Researcher: The target is UPF0102 protein Mahau_1065, from Bacillota.

Target sequence: MSSGRSLGNAGENMAAAYLLEHGYKISERNYRCPIGEMDIVAFDGEELVFVEVKTRTSLRYGYPYQAVDYRKQQRYYRISAFYRASHPQYADLNCRFDVIEVYLPNNDTQNINHIKNAFEVGDNRYY

Starting minibinder: NKEKRRRRYRLTLEALKDLLEDLDEEEEEEDSEDDLESLEEIKKLARRIISKVKKALKKFKDPEDFDEDDKEIESSISKDIVELMELLERRRR

In silico complex, binder last:
Amino acid sequence: MSSGRSLGNAGENMAAAYLLEHGYKISERNYRCPIGEMDIVAFDGEELVFVEVKTRTSLRYGYPYQAVDYRKQQRYYRISAFYRASHPQYADLNCRFDVIEVYLPNNDTQNINHIKNAFEVGDNRYY
Amino acid sequence: NKEKRRRRYRLTLEALKDLLEDLDEEEEEEDSEDDLESLEEIKKLARRIISKVKKALKKFKDPEDFDEDDKEIESSISKDIVELMELLERRRR
């Protein structure tokens, strides 16, 4: 029952460590707002980065990266709007949405796939 | 830069409307009088934030520099959003 949660927590810890190692500053982990959650909120310099962490189990061959579906994309944009509304000091920063895939139970911590700008919304890119 | 803020507030507005719909559905399933009162408090706050966001959207149409009145509007919205998040967190426990 809880082994999936334990793997998810390990994946999020590895994603956070990866981001710190690559010079990011982490603002929040497990950010919660009225309409959902975001696994990591971080800064890449002056850019605000909202990160979804996907923990994958080891298979003989991996699954292809799956794009974030439209409904999830809209939810993530609304989550980012709540975050910015509650942190007006960050309102003018550019932002992006990343996915970090962590492959477990592999002991090789280099099995992280960081997909920057994992989705793009046409008319909303100006916010 | 007010344009970017307007787009973000439109997203905030849509999220608050979605929240109100979710709370209406939850209210139909709730039997506890204390929990119904808590939902009503959250809905009133959400409507107050919606009102403030609509005022900000109207005010931020002008392309003038961001002034002290603009900062006060954003601060007021921010405080209410933080309060909303605290109420929602307490209810979910």

Modeller: All structures and binding effects here are computed, and only experiments could confirm them.

Researcher: Take R7H/L11W/M85Y. In the binder's first helix, R7 rests on target Y126 and L11 on A81 and Y127; in its third, M85 meets Y31 and P34. What happens to binding?

Modeller: Predicted binding decreases, and the mutant has no reliable placement on the target. The larger rings may crowd the interface, but no single edit can be blamed. The start remains the working design.

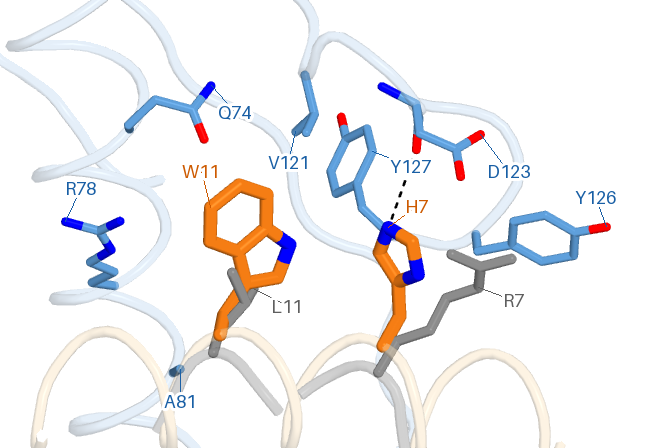
L11W and R7H near target A81, Y126 and Y127, with old side chains gray, new ones orange and target residues blue. Throughout, dashed lines are the polar contacts of just the one model drawn; the description keeps to bonds found in a majority of the models.

Researcher: Binder R8, in the first helix, lies against the like-charged target R84 and hydrogen-bonds to the backbone of A91. With R8H, is binding tightened or loosened?

Modeller: Seemingly neither, in the prediction. Histidine contacts R84 and A91, while binder K4 gains a hold on target D92 and binder R5 on A91. Relief from repulsion may be offset by the lost hydrogen bond. The edit isn't kept.

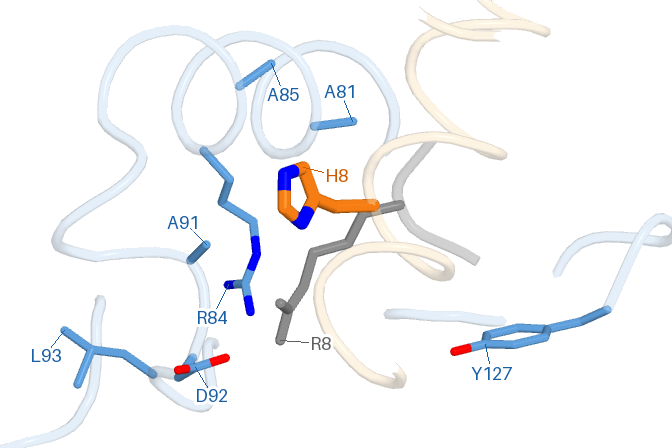
R8H beside target R84 and A91.

Researcher: Should I expect R8I, replacing that same arginine, to leave binding intact or change it?

Modeller: Expect a large change for the better. Isoleucine nestles among target A81, R84, A85 and A91. The K4 and R5 gains appear with histidine too, so the likely difference is a branched hydrocarbon fitting this alanine-rich patch. R8I enters the working design.

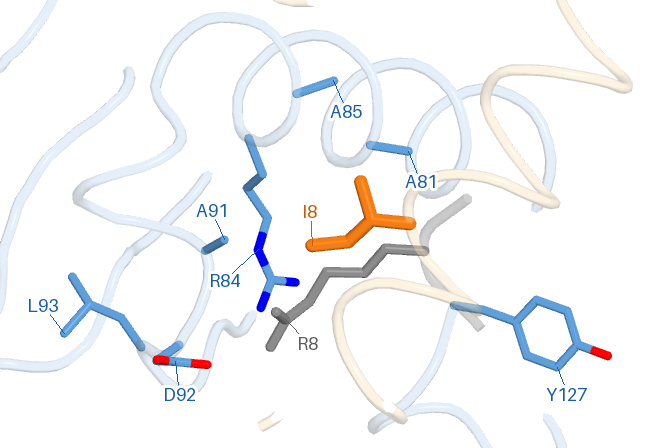
R8I among target A81, R84, A85 and A91.

Researcher: In the binder's first helix, R7 now contacts target Y126 and Y127, T12 grazes A81, F82 and A85, and E14 forms a salt bridge with R78. What does R7A/T12E/E14F do?

Modeller: Computed binding falls sharply, and the docking becomes uncertain. A charge facing a nonpolar patch could be costly, as could losing the salt bridge or tyrosine contacts, but these effects can't be separated. We keep none of them.

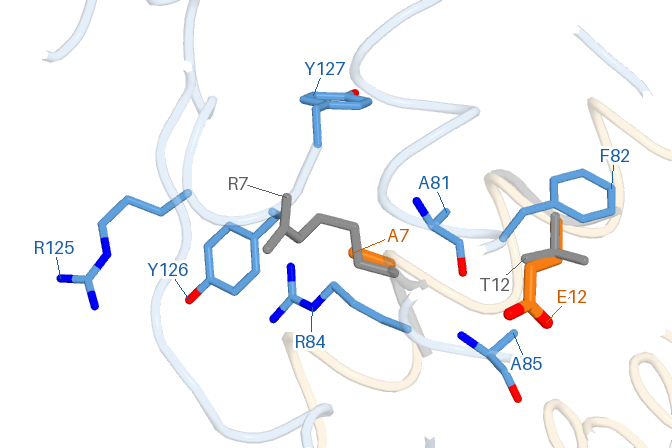
R7A and T12E, overlaid on the working design's pose, near target A81, F82, Y126 and Y127.

Researcher: Binder E74, in the third helix, leans on target P88. Does E74R tighten or loosen binding?

Modeller: It loosens it greatly, by the look of the model. Arginine only brushes P88, and binder R5 loses contact with target A91. Charge reversal may contribute, though these small contact changes don't explain so large a drop. E74 stays.

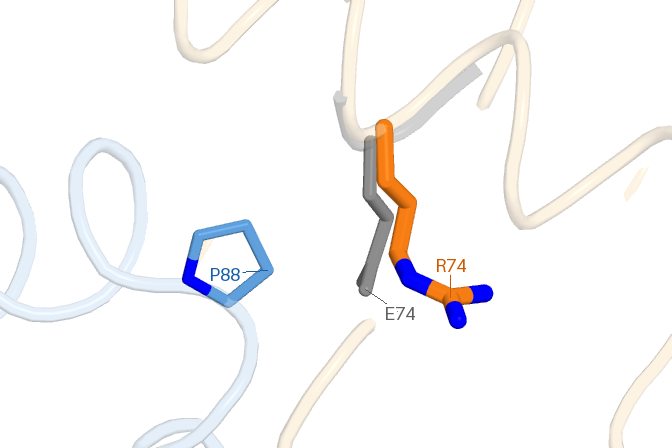
E74R beside target P88.

Researcher: Further along that helix, binder E89 makes a salt bridge with target R32. Would E89F change binding?

Modeller: It should leave it about intact. The ring lies against R32, plausibly replacing the charge pair with a comparable contact. The working design retains E89.

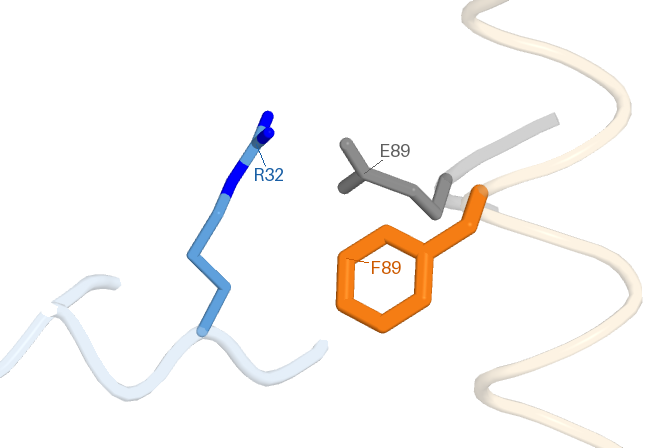
E89F beside target R32.

Researcher: Consider R5M/L16I/S78E. Binder R5 touches target A91 and pairs with D92, L16 meets F82, and S78, in the third helix, contacts S86 and P88, hydrogen-bonding to the S86 backbone. What happens?

Modeller: Predicted binding decreases greatly, with no dependable bound arrangement. Losing the D92 salt bridge or forcing glutamate into serine's small space might be responsible, though neither is isolated. The mutant is set aside.

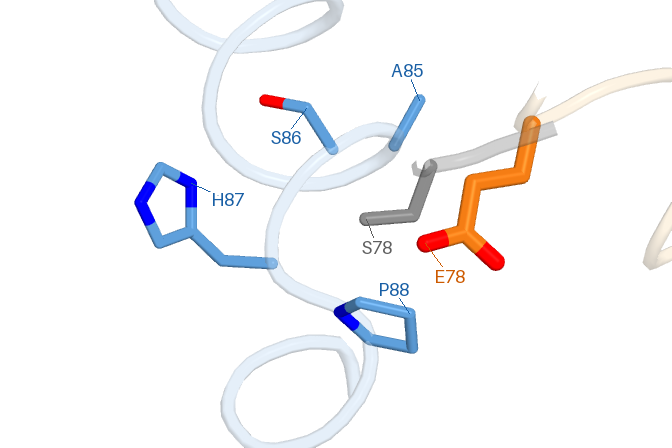
S78E near target S86 and P88.

Researcher: With just R5T, at that first-helix contact with target A91 and D92, is binding tighter or looser?

Modeller: Looser, according to the prediction. Threonine scarcely reaches A91 and makes no salt bridge, suggesting that arginine's length and charge are useful here. R5 stays.

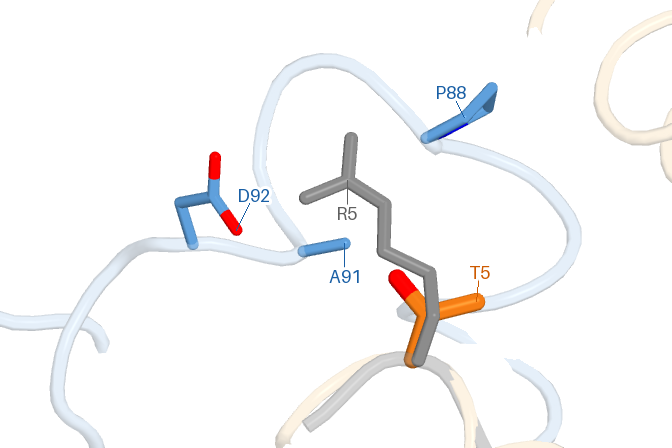
R5T near target A91 and D92.

Researcher: Binder D18, also in the first helix, forms a salt bridge with target R78. Should I expect D18N to alter binding?

Modeller: Expect it to stay much the same. Asparagine makes no lasting target contact, so this bridge seems to add little, perhaps because water competes for the charges. We don't adopt it.

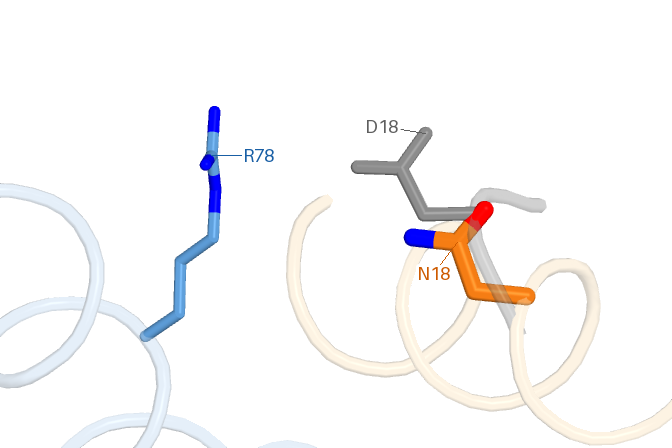
D18N near target R78.

Researcher: Binder N1, in the opening loop, hydrogen-bonds through its backbone to target D92. K4 hydrogen-bonds to N94 and the D92 backbone, close to the like-charged R84. I81, in the third helix, rests on F82 and A85. What follows from N1R/K4A/I81K?

Modeller: Modelled binding drops steeply, and no trustworthy pose emerges. Lysine on a hydrophobic patch is one suspect and the loss of K4's hydrogen bonds another. The working design is unchanged.

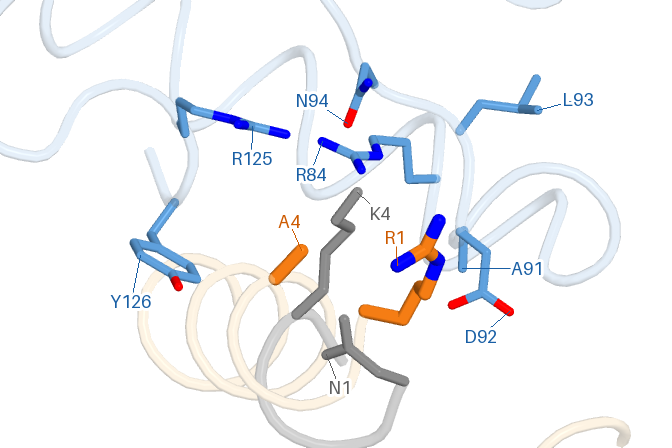
K4A and N1R, overlaid on the working design's pose, near target R84, D92 and N94.

Researcher: Binder T12 only skims target A81, F82 and A85. Does T12V tighten or loosen binding?

Modeller: It tightens it, going by the prediction. Valine settles against A81 and F82, and binder M85 gains contact with target R32. Swapping a hydroxyl for a methyl keeps the shape and probably suits this nonpolar surface better. T12V is carried forward.

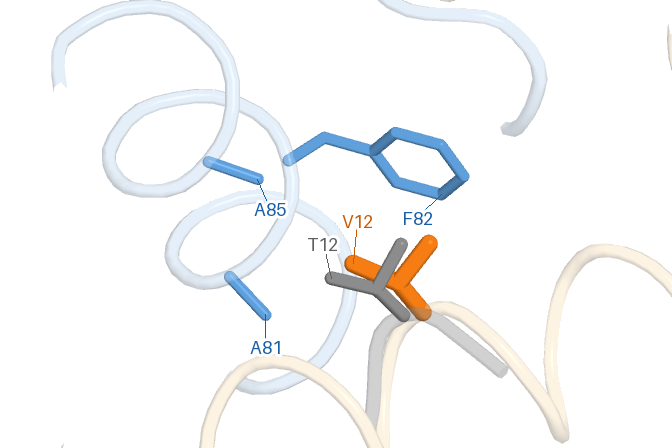
T12V facing target A81, F82 and A85.

Researcher: Binder R7 now just brushes target Y127, M85 covers R32, C33 and P34, and E89 pairs with R32. Would R7M/M85N/E89V leave binding intact?

Modeller: Roughly intact, as computed. Binder N85 hydrogen-bonds to the target's R32 backbone and contacts C33. M7 grazes D123, N124 and Y127, V89 grazes R32, and binder L11 loses target Y126. Gains and losses may cancel, and the edits aren't retained.

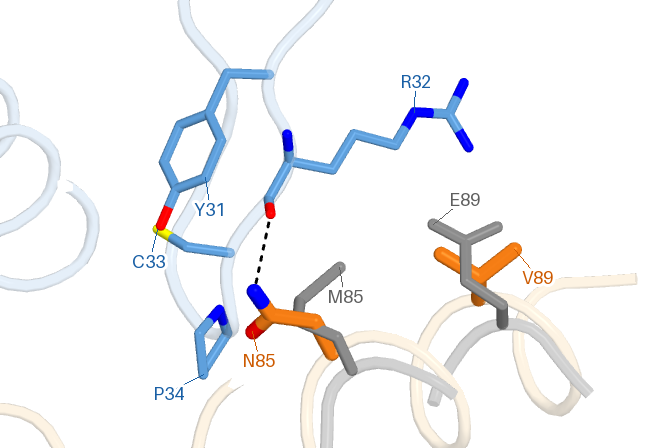
M85N and E89V near target R32, C33 and P34.

Researcher: Binder L19, in the first helix, makes slight contact with target P34. What happens with L19F?

Modeller: Predicted binding stays about level. The ring sits against P34, and binder R7 gains a hydrogen bond to the target's Y126 backbone. The contacts don't explain why this brings no clear benefit. L19 stays.

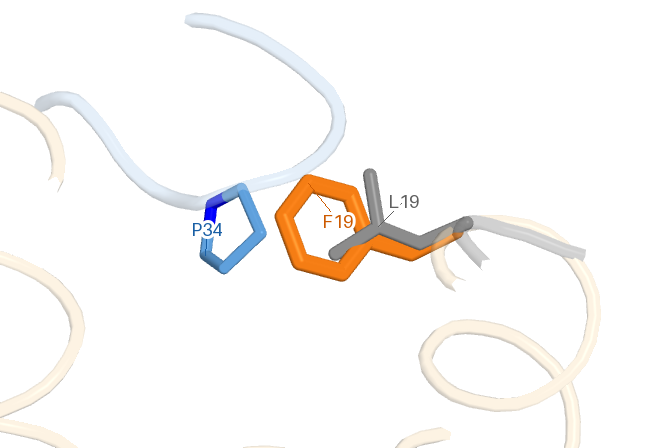
L19F beside target P34.

Researcher: Binder L11 contacts target Y77, A81 and Y126, and A15 sits against I35, R78 and F82. V82, in the third helix, has no stable target contact. With L11T/A15S/V82I, is binding tightened or loosened?

Modeller: Tightened, the model suggests. Binder S15 keeps alanine's neighbours and adds a hydrogen bond to target R78. T11 meets Y77, R78 and A81, while I82 brushes S86. Binder R5 gains a hydrogen bond to the target's P88 backbone, and binder K4 is no longer close to target R84. Better polar pairing and less repulsion may help, but the credit belongs to the set. All three join the working design.

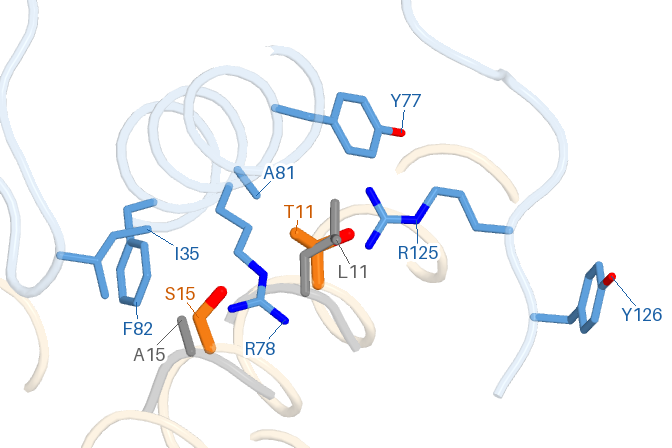
L11T and A15S near target I35, Y77, R78, A81 and F82.

Researcher: Binder N1 now has only a glancing contact with target D92. Should I expect N1H to change binding?

Modeller: No, expect little difference. Histidine touches D92 just as lightly, probably because the chain end is loosely held. We keep N1.

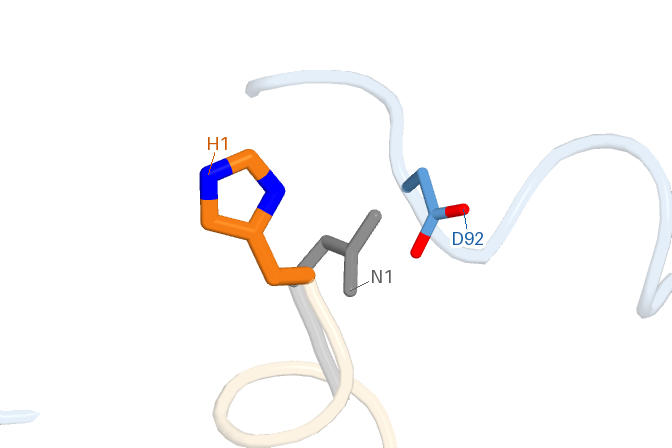
N1H near target D92.

Researcher: Binder M85 still covers target R32, C33 and P34. What does M85N do alone?

Modeller: Computed binding holds about steady. Asparagine again contacts C33 and hydrogen-bonds to the R32 backbone, which may compensate for losing P34. Methionine remains.

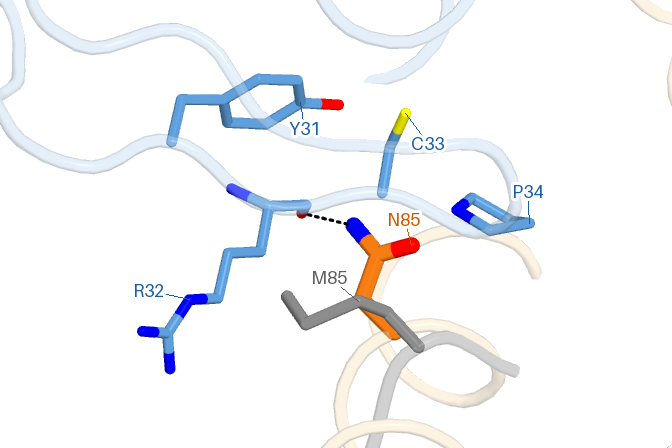
M85N beside target R32, C33 and P34.

Researcher: Binder S78 rests on target S86 and hydrogen-bonds to its backbone. With S78A, is binding tighter or looser?

Modeller: Apparently neither, in the model. Alanine keeps the contact without the hydrogen bond, so a small side chain may be enough. S78 stays.

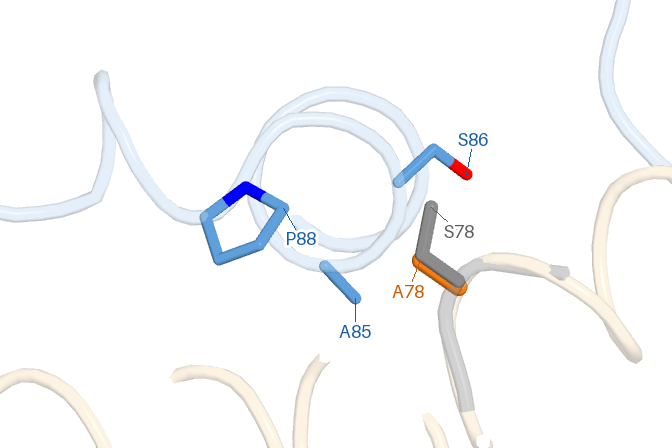
S78A near target S86.

Researcher: Which design is best overall, and what does this target want?

Modeller: The best carries R8I/L11T/T12V/A15S/V82I. It has a confidently modelled interface and is predicted to bind far better than the start.

Final sequence: NKEKRRRIYRTVLESLKDLLEDLDEEEEEEDSEDDLESLEEIKKLARRIISKVKKALKKFKDPEDFDEDDKEIESSISKDIIELMELLERRRR

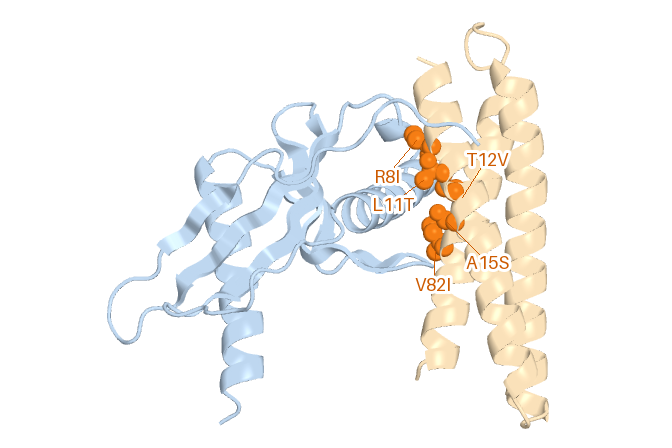
The final complex, with the target pale blue, the binder pale orange and side chains that differ from the start as orange spheres.

Modeller: The predictions favor branched hydrophobic side chains against the target helix bearing A81, F82 and A85. Binder I8 and V12 have the clearest support, with L16 and I81 completing that patch. Binder L84, M85 and L88 cover target P34, though asparagine is tolerated at 85.

Around this core, they favor a long positive side chain at binder position 5 for target D92, and glutamate at 74 beside target P88. Binder K4 supplies hydrogen bonds to target D92 and N94. Small polar residues at binder 11 and 15 suit target R78, on evidence from a combined mutant only. The salt bridges from binder D18 and E89 look replaceable, as does the S78 hydroxyl.

The predictions argue against arginine at binder 8 or 74 and against shortening R5 to threonine. Less certainly, because those edits came in groups, avoid charges at binder 12, 78 and 81 and a bulky ring at 11.